A lone phenylalanine marks the site considered here, lying on a strand among threonines, a valine and charged residues, with polar loops alongside. The target is a DUF306 domain-containing protein from Echinicola, and the binder is a 117-residue nanobody (VHH).

Target sequence, possibly one domain of the protein: MIVFGLFSCGGPTDIGKYEWSVREINGAPATQEQLAKLSLKFEAESKVTGQAPCDEFRGKAVYNKDKVKFTTLYTDQNSCDQGALQSAYLSSLENSATYTTTANRMVFFDKDGNITVEFEQKK

Starting nanobody: QLQLVESGGGLVQAGGSLRLSCTASGSVLLMGWFRQGPGKEREFVAYIRWDGGSTYYADSVKGRFTISRDNAKNTLYLQMNSLKSEDTAVYYCAAVYYRDGRASRVWGKGTRVTVSS

Nothing here is measured: all structures and binding effects are computed predictions. Residues are numbered sequentially along each chain, not by an antibody scheme. Each mutant is made from and compared with the reference, meaning the best design so far. The first reference is the starting nanobody, which cannot be placed on the target with confidence.

## Mutant 1: G52S

G52S is favored by the calculation and becomes the reference. The nanobody now takes up a confident pose, although the new serine only grazes target D66. So small a contact hardly explains the gain. Serine allows fewer backbone conformations than glycine, so it may help by steadying the binder loop.

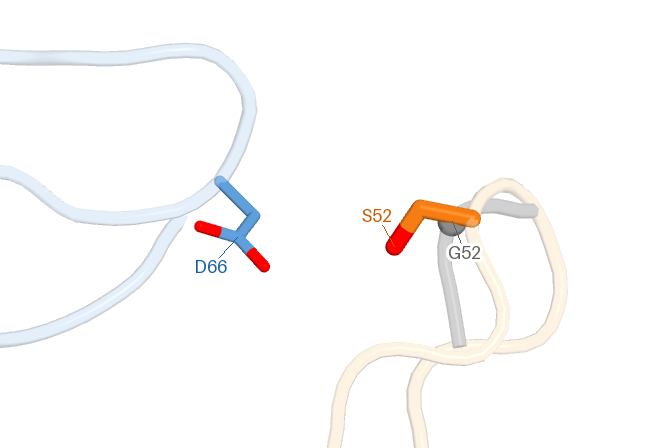
G52S beside target D66, with the old side chain in gray, the new one in orange and target residues in blue. In every panel, a dashed line is a polar contact in that particular model; the text follows the consensus of the predictions, so the two can differ.

## Mutant 2: Y47H+S54R

The calculation disfavors Y47H+S54R. In the reference, binder Y47 hydrogen-bonds to target T98 and lies against T98, D112 and G113, while binder S54 hydrogen-bonds to target D66. With a smaller ring at one position and a long cation at the other, the pose becomes uncertain. Either change could be responsible.

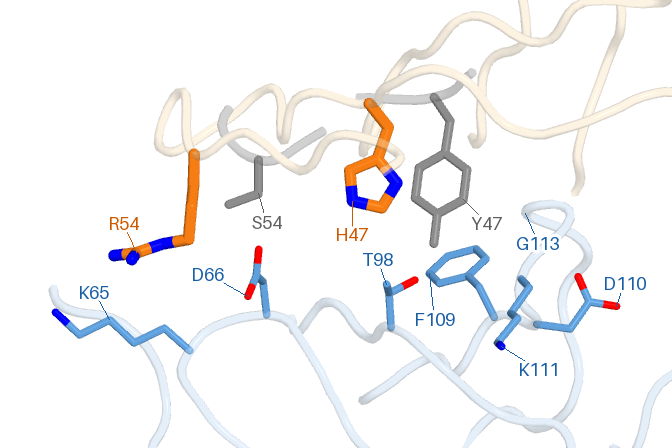
Y47H+S54R with nearby target residues, including D66, T98, D110 and G113.

## Mutant 3: D51N

D51N is disfavored. Binder D51 makes a hydrogen bond to target T100, and the mutant has no reliable placement. Asparagine is nearly the same size but neutral and a weaker acceptor, which suggests that the carboxylate matters in this reference.

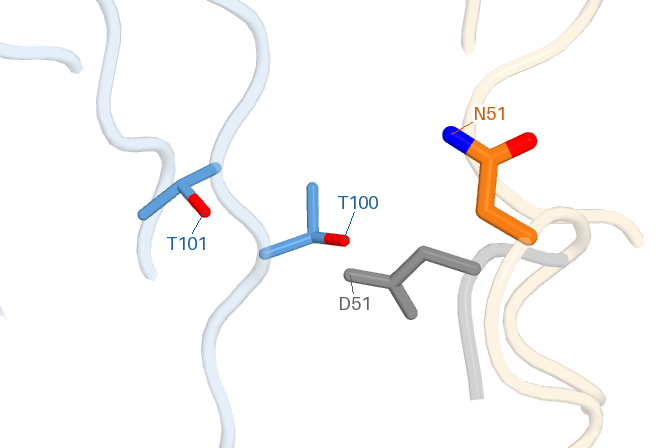
D51N next to target T100 and T101.

## Mutant 4: D51E

D51E is also disfavored by the calculation. Glutamate keeps the charge but carries it one methylene farther out, and the pose containing the bond to target T100 is no longer dependable. Together, the two substitutions suggest that both the charge and the short reach of aspartate suit this position.

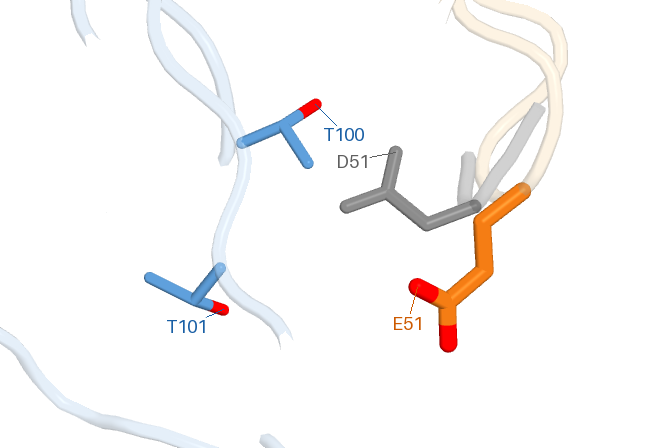
D51E with target T100 and T101.

## Mutant 5: L29F

L29F is strongly disfavored. Binder L29 rests against target T102, whereas the phenylalanine version cannot be positioned with confidence. Both side chains are hydrophobic, so shape is the likelier problem: a broad, rigid ring may not fit where leucine meets the strand.

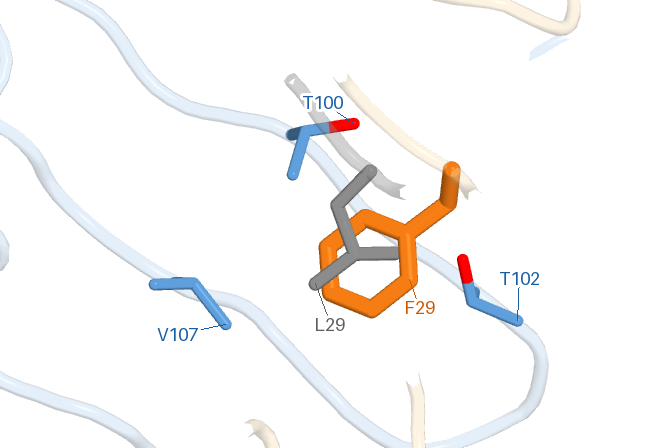
L29F near target T100, T102 and V107.

## Mutant 6: S54R

On its own, S54R is strongly disfavored by the calculation. The serine that hydrogen-bonds to target D66 is gone, and no convincing pose remains. Arginine might seem a natural partner for aspartate, but it is probably too large for this spot. The setback is milder when Y47H accompanies it, a difference the contacts do not explain.

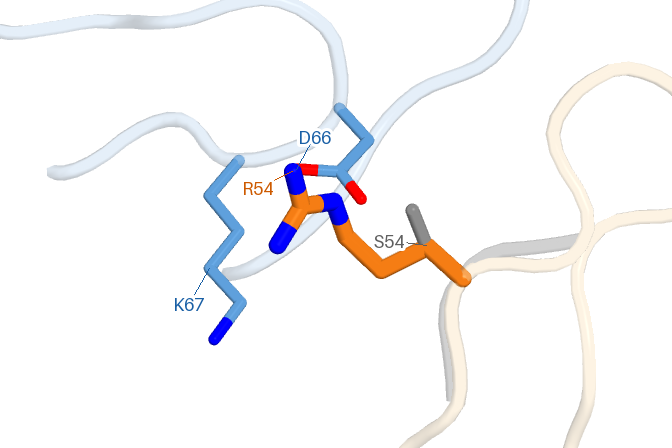
S54R laid onto the reference pose, with target D66 and K67.

## Mutant 7: Y47N

The calculation strongly disfavors Y47N. Binder Y47 spans target T98 and the loop residues D112 and G113, and with asparagine the binding mode is unresolved. Asparagine can form hydrogen bonds, but it presumably lacks the reach and flat surface to cover both strand and loop.

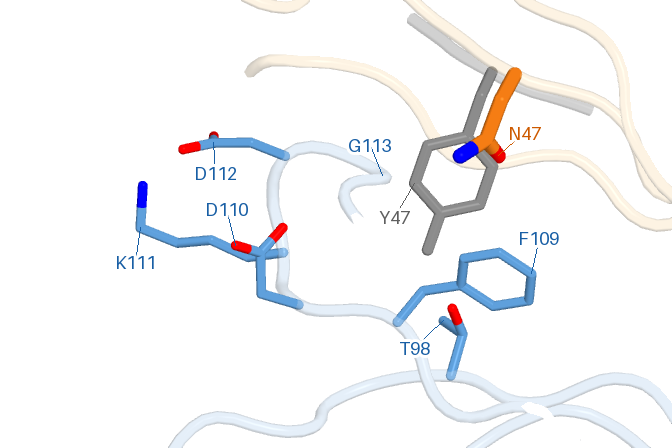
Y47N facing target T98 and the stretch from F109 to G113.

## Mutant 8: S54K+V96Y

S54K+V96Y is strongly disfavored. The reference has binder S54 bonded to target D66 and binder V96 nestled against the hydrophobic target pair F109 and I115. The mutant has no trustworthy pose. Lysine may repeat the difficulty seen with arginine, and tyrosine may crowd a patch that valine fits, but their effects cannot be separated.

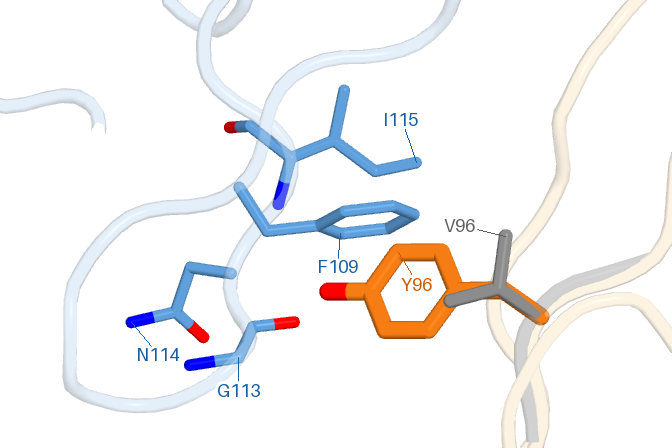
V96Y laid onto the reference pose, with target F109, G113, N114 and I115.

## Mutant 9: L29Q+G101Q

L29Q+G101Q is heavily disfavored by the calculation. Before the change, binder L29 contacts target T102 and the backbone of binder G101 hydrogen-bonds to target R105. Afterward, the placement is uncertain. One glutamine makes a nonpolar contact polar and the other may restrict a flexible turn, so either could be costly.

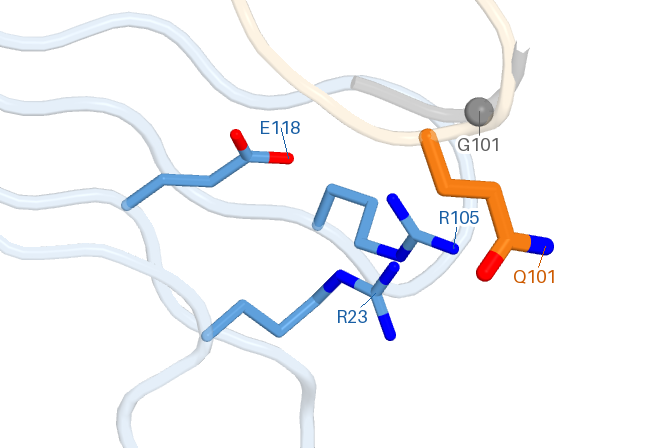
G101Q overlaid on the reference pose, near target R23, R105 and E118.

## Mutant 10: L29Y+R49K

The pair L29Y+R49K is strongly disfavored. Binder R49 forms a salt bridge with target D66, hydrogen-bonds to target T100 and the backbone of D66 and Y99, and lies along D66 and T100. Neither this network nor the contact of binder L29 with target T102 can be followed in the poorly defined mutant complex. Lysine offers fewer hydrogen bonds than arginine, but L29F suggests that a ring at position 29 could be enough to cause the loss.

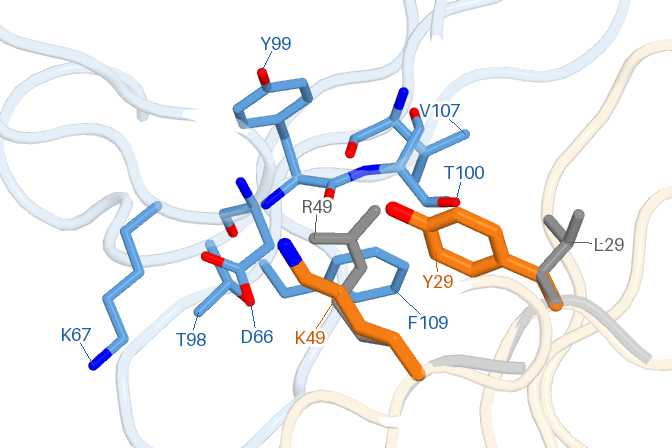
L29Y+R49K laid onto the reference pose, with target residues including D66, Y99, T100 and V107.

## Mutant 11: Y56F

The calculation disfavors Y56F. Binder Y56 makes only glancing contact with target T98, yet removing its hydroxyl leaves the pose in doubt. The contacts offer no clear explanation.

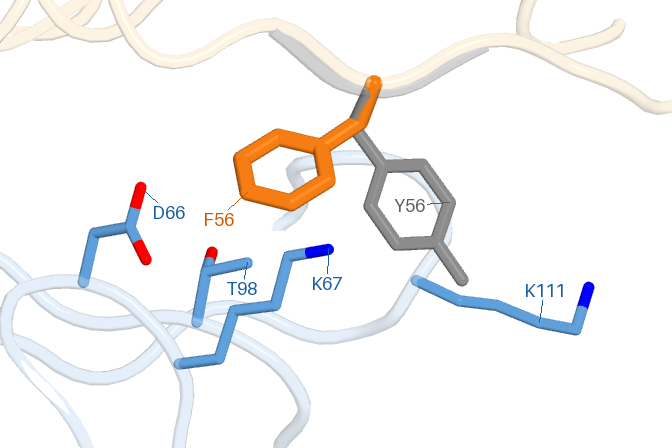
Y56F overlaid on the reference pose, with target D66, K67, T98 and K111.

## Mutant 12: Y98H

Y98H is disfavored, so the reference still carries G52S alone. Binder Y98 lies across target T102, R105 and E118, while the histidine version finds no secure placement. The smaller, more polar ring probably covers these side chains less well.

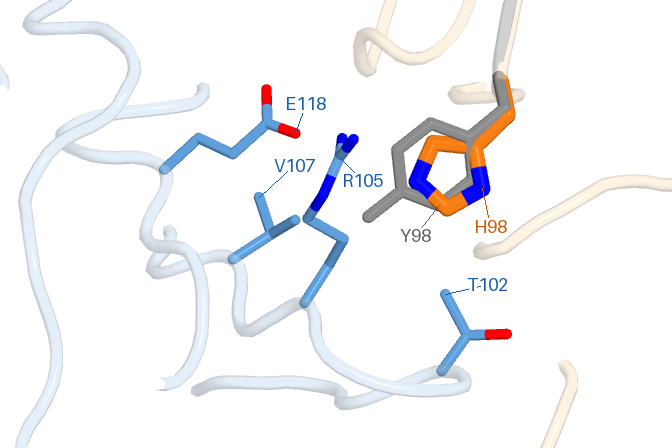
Y98H laid onto the reference pose, with target T102, R105, V107 and E118.

## Mutant 13: R49S+A103F

R49S+A103F is favored by the calculation, and both substitutions join G52S in the reference. Binder A103 touches target V107 and makes a backbone hydrogen bond to target E118, whereas F103 spreads over target T102, R105, M106, V107 and E118. Binder S49 gives up the arginine's salt bridge and hydrogen bonds and only brushes target D66, which gains a hydrogen bond from binder S52.

The wider packing of the ring plausibly drives the gain, though neither substitution is tested alone. The result does show that the arginine's elaborate polar network is dispensable in this combination.

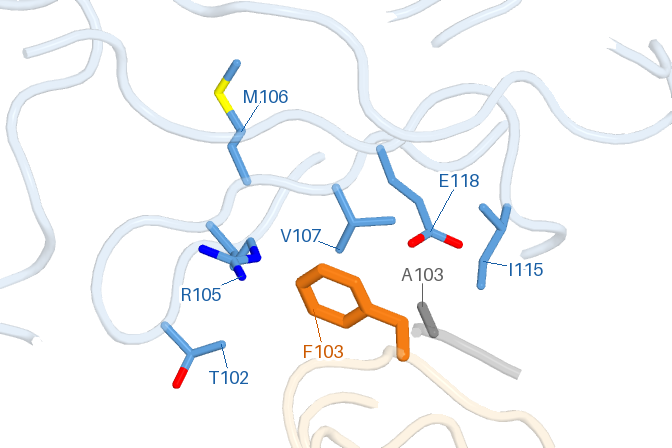
A103F among target T102, R105, M106, V107, I115 and E118.

## Mutant 14: S54G

S54G is neither favored nor disfavored, and the reference keeps its serine. The hydrogen bond to target D66 shrinks to a faint contact at little apparent cost, perhaps because binder S52 also bonds to D66 in this reference. Set beside S54R, this suggests that small size matters more here than the hydroxyl.

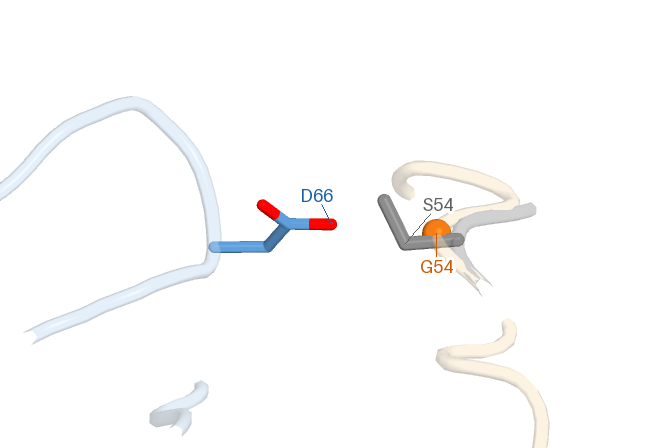
S54G beside target D66.

## Mutant 15: F103A+R105D

The calculation strongly disfavors F103A+R105D. It removes the ring covering target T102, R105, M106, V107 and E118. It also replaces the binder's own R105, which leans on target N114 and hydrogen-bonds to both N114 and the backbone of target G113. No dependable pose survives. Lost packing and the exchange of a long donor for a short acidic acceptor are both plausible causes.

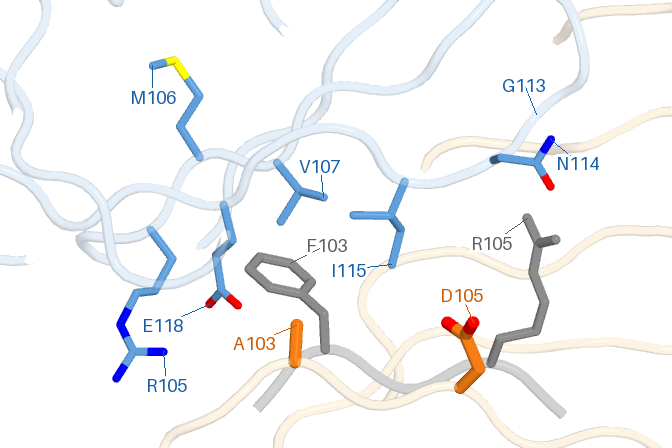
Binder F103A+R105D with target residues including R105, V107, G113, N114 and E118.

## Mutant 16: S49L

S49L is strongly favored by the calculation and is carried into the reference. Where serine scarcely reaches target D66, leucine sits against target D66, T98 and F109, the phenylalanine of the site. Binder L30 also gains contact with target G113. A branched nonpolar side chain seems to fill space that serine leaves open, extending the hydrophobic cover around target F109.

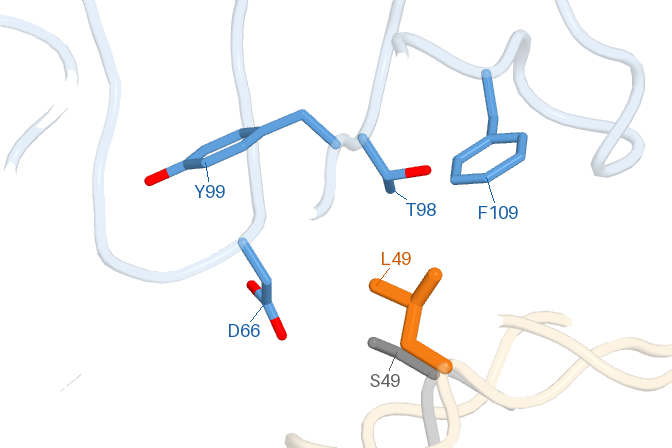
S49L with target D66, T98, Y99 and F109.

## Mutant 17: F103S+R105K

F103S+R105K is strongly disfavored. Binder S103 hydrogen-bonds to target E118 through both backbone and side chain, but loses the ring's packing against target T102, R105, V107 and E118. Binder K105 keeps the bond to target N114 and drops the one to the G113 backbone. The new bonds, and an added contact from binder Y98 to target V107, apparently fail to make up for these losses. The share due to each substitution is unknown.

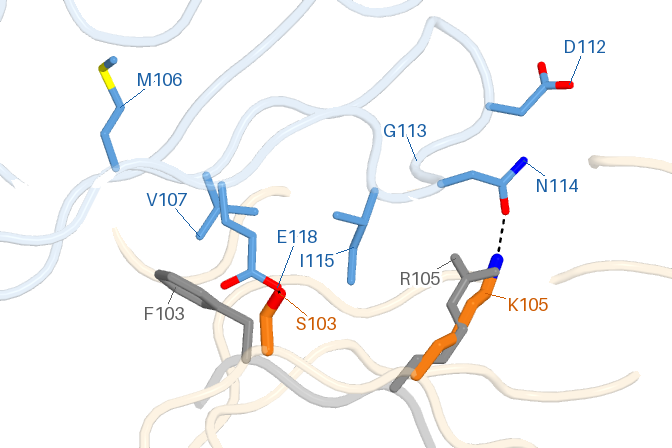
F103S+R105K near target residues including V107, G113, N114 and E118.

## Mutant 18: Y47D

Y47D is heavily disfavored by the calculation. In this reference, binder Y47 hydrogen-bonds to target T98 and the backbone of D110, and rests on target D112 and G113. With aspartate, the nanobody cannot be placed reliably. The likely cause is the missing ring, as with Y47N, perhaps compounded by a negative charge beside an acidic loop.

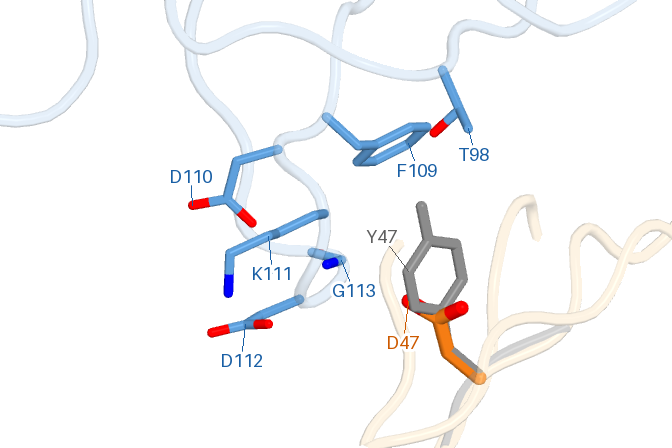
Y47D laid onto the reference pose, with target T98 and F109 through G113.

## The resulting design and its interface

The best design overall is R49L+G52S+A103F, with position 49 reached by way of serine. It is strongly favored over the start, and its predicted interface is confident.

Final nanobody: QLQLVESGGGLVQAGGSLRLSCTASGSVLLMGWFRQGPGKEREFVAYILWDSGSTYYADSVKGRFTISRDNAKNTLYLQMNSLKSEDTAVYYCAAVYYRDGRFSRVWGKGTRVTVSS

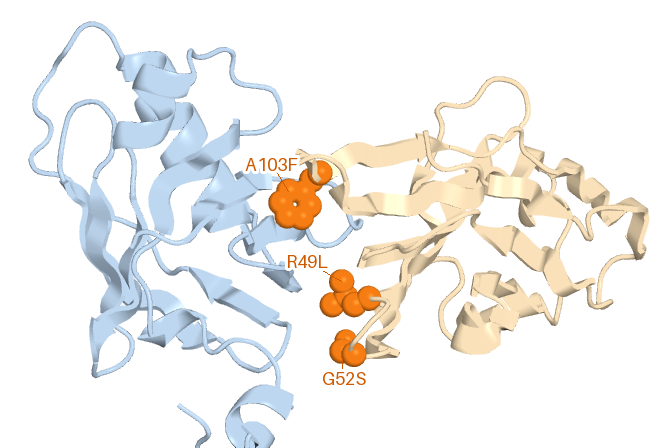
The whole final complex, with the target in pale blue, the binder in pale orange and the side chains of R49L+G52S+A103F as orange spheres.

The predictions favor a binder that covers the target's strands with well-fitted nonpolar side chains. Binder L30, L49 and V96 gather around target F109, and leucine at 49 has direct support from a single substitution. Aromatic rings at binder 98 and 103 suit the surface around target T102 and R105, with F103 also reaching target V107 and E118, although its evidence comes only from paired substitutions. Binder L29 meets target T100 and T102, where leucine is preferred to a ring.

At the target's loops, the predictions favor specific polar partners. Tyrosine at binder 47 links target T98 to the D110 backbone, and binder F44 joins it against target D112. Binder R105, never varied alone, supplies a long donor for target G113 and N114. Near target D66, small side chains are preferred: serine at binder 52, and serine or glycine at 54. Binder Y56, which now lies against target K67 and T98, is worth keeping. So is binder D51, although its earlier bond to target T100 is not among the final contacts.

The changes to avoid, by these predictions, are long cations at binder 54, aromatics at 29, short polar or acidic residues at 47, and smaller side chains at 98 and probably 103. Extra hydrogen bonds or an inviting charge pair are an unreliable guide on this surface, where predicted binding appears to follow side-chain fit more closely.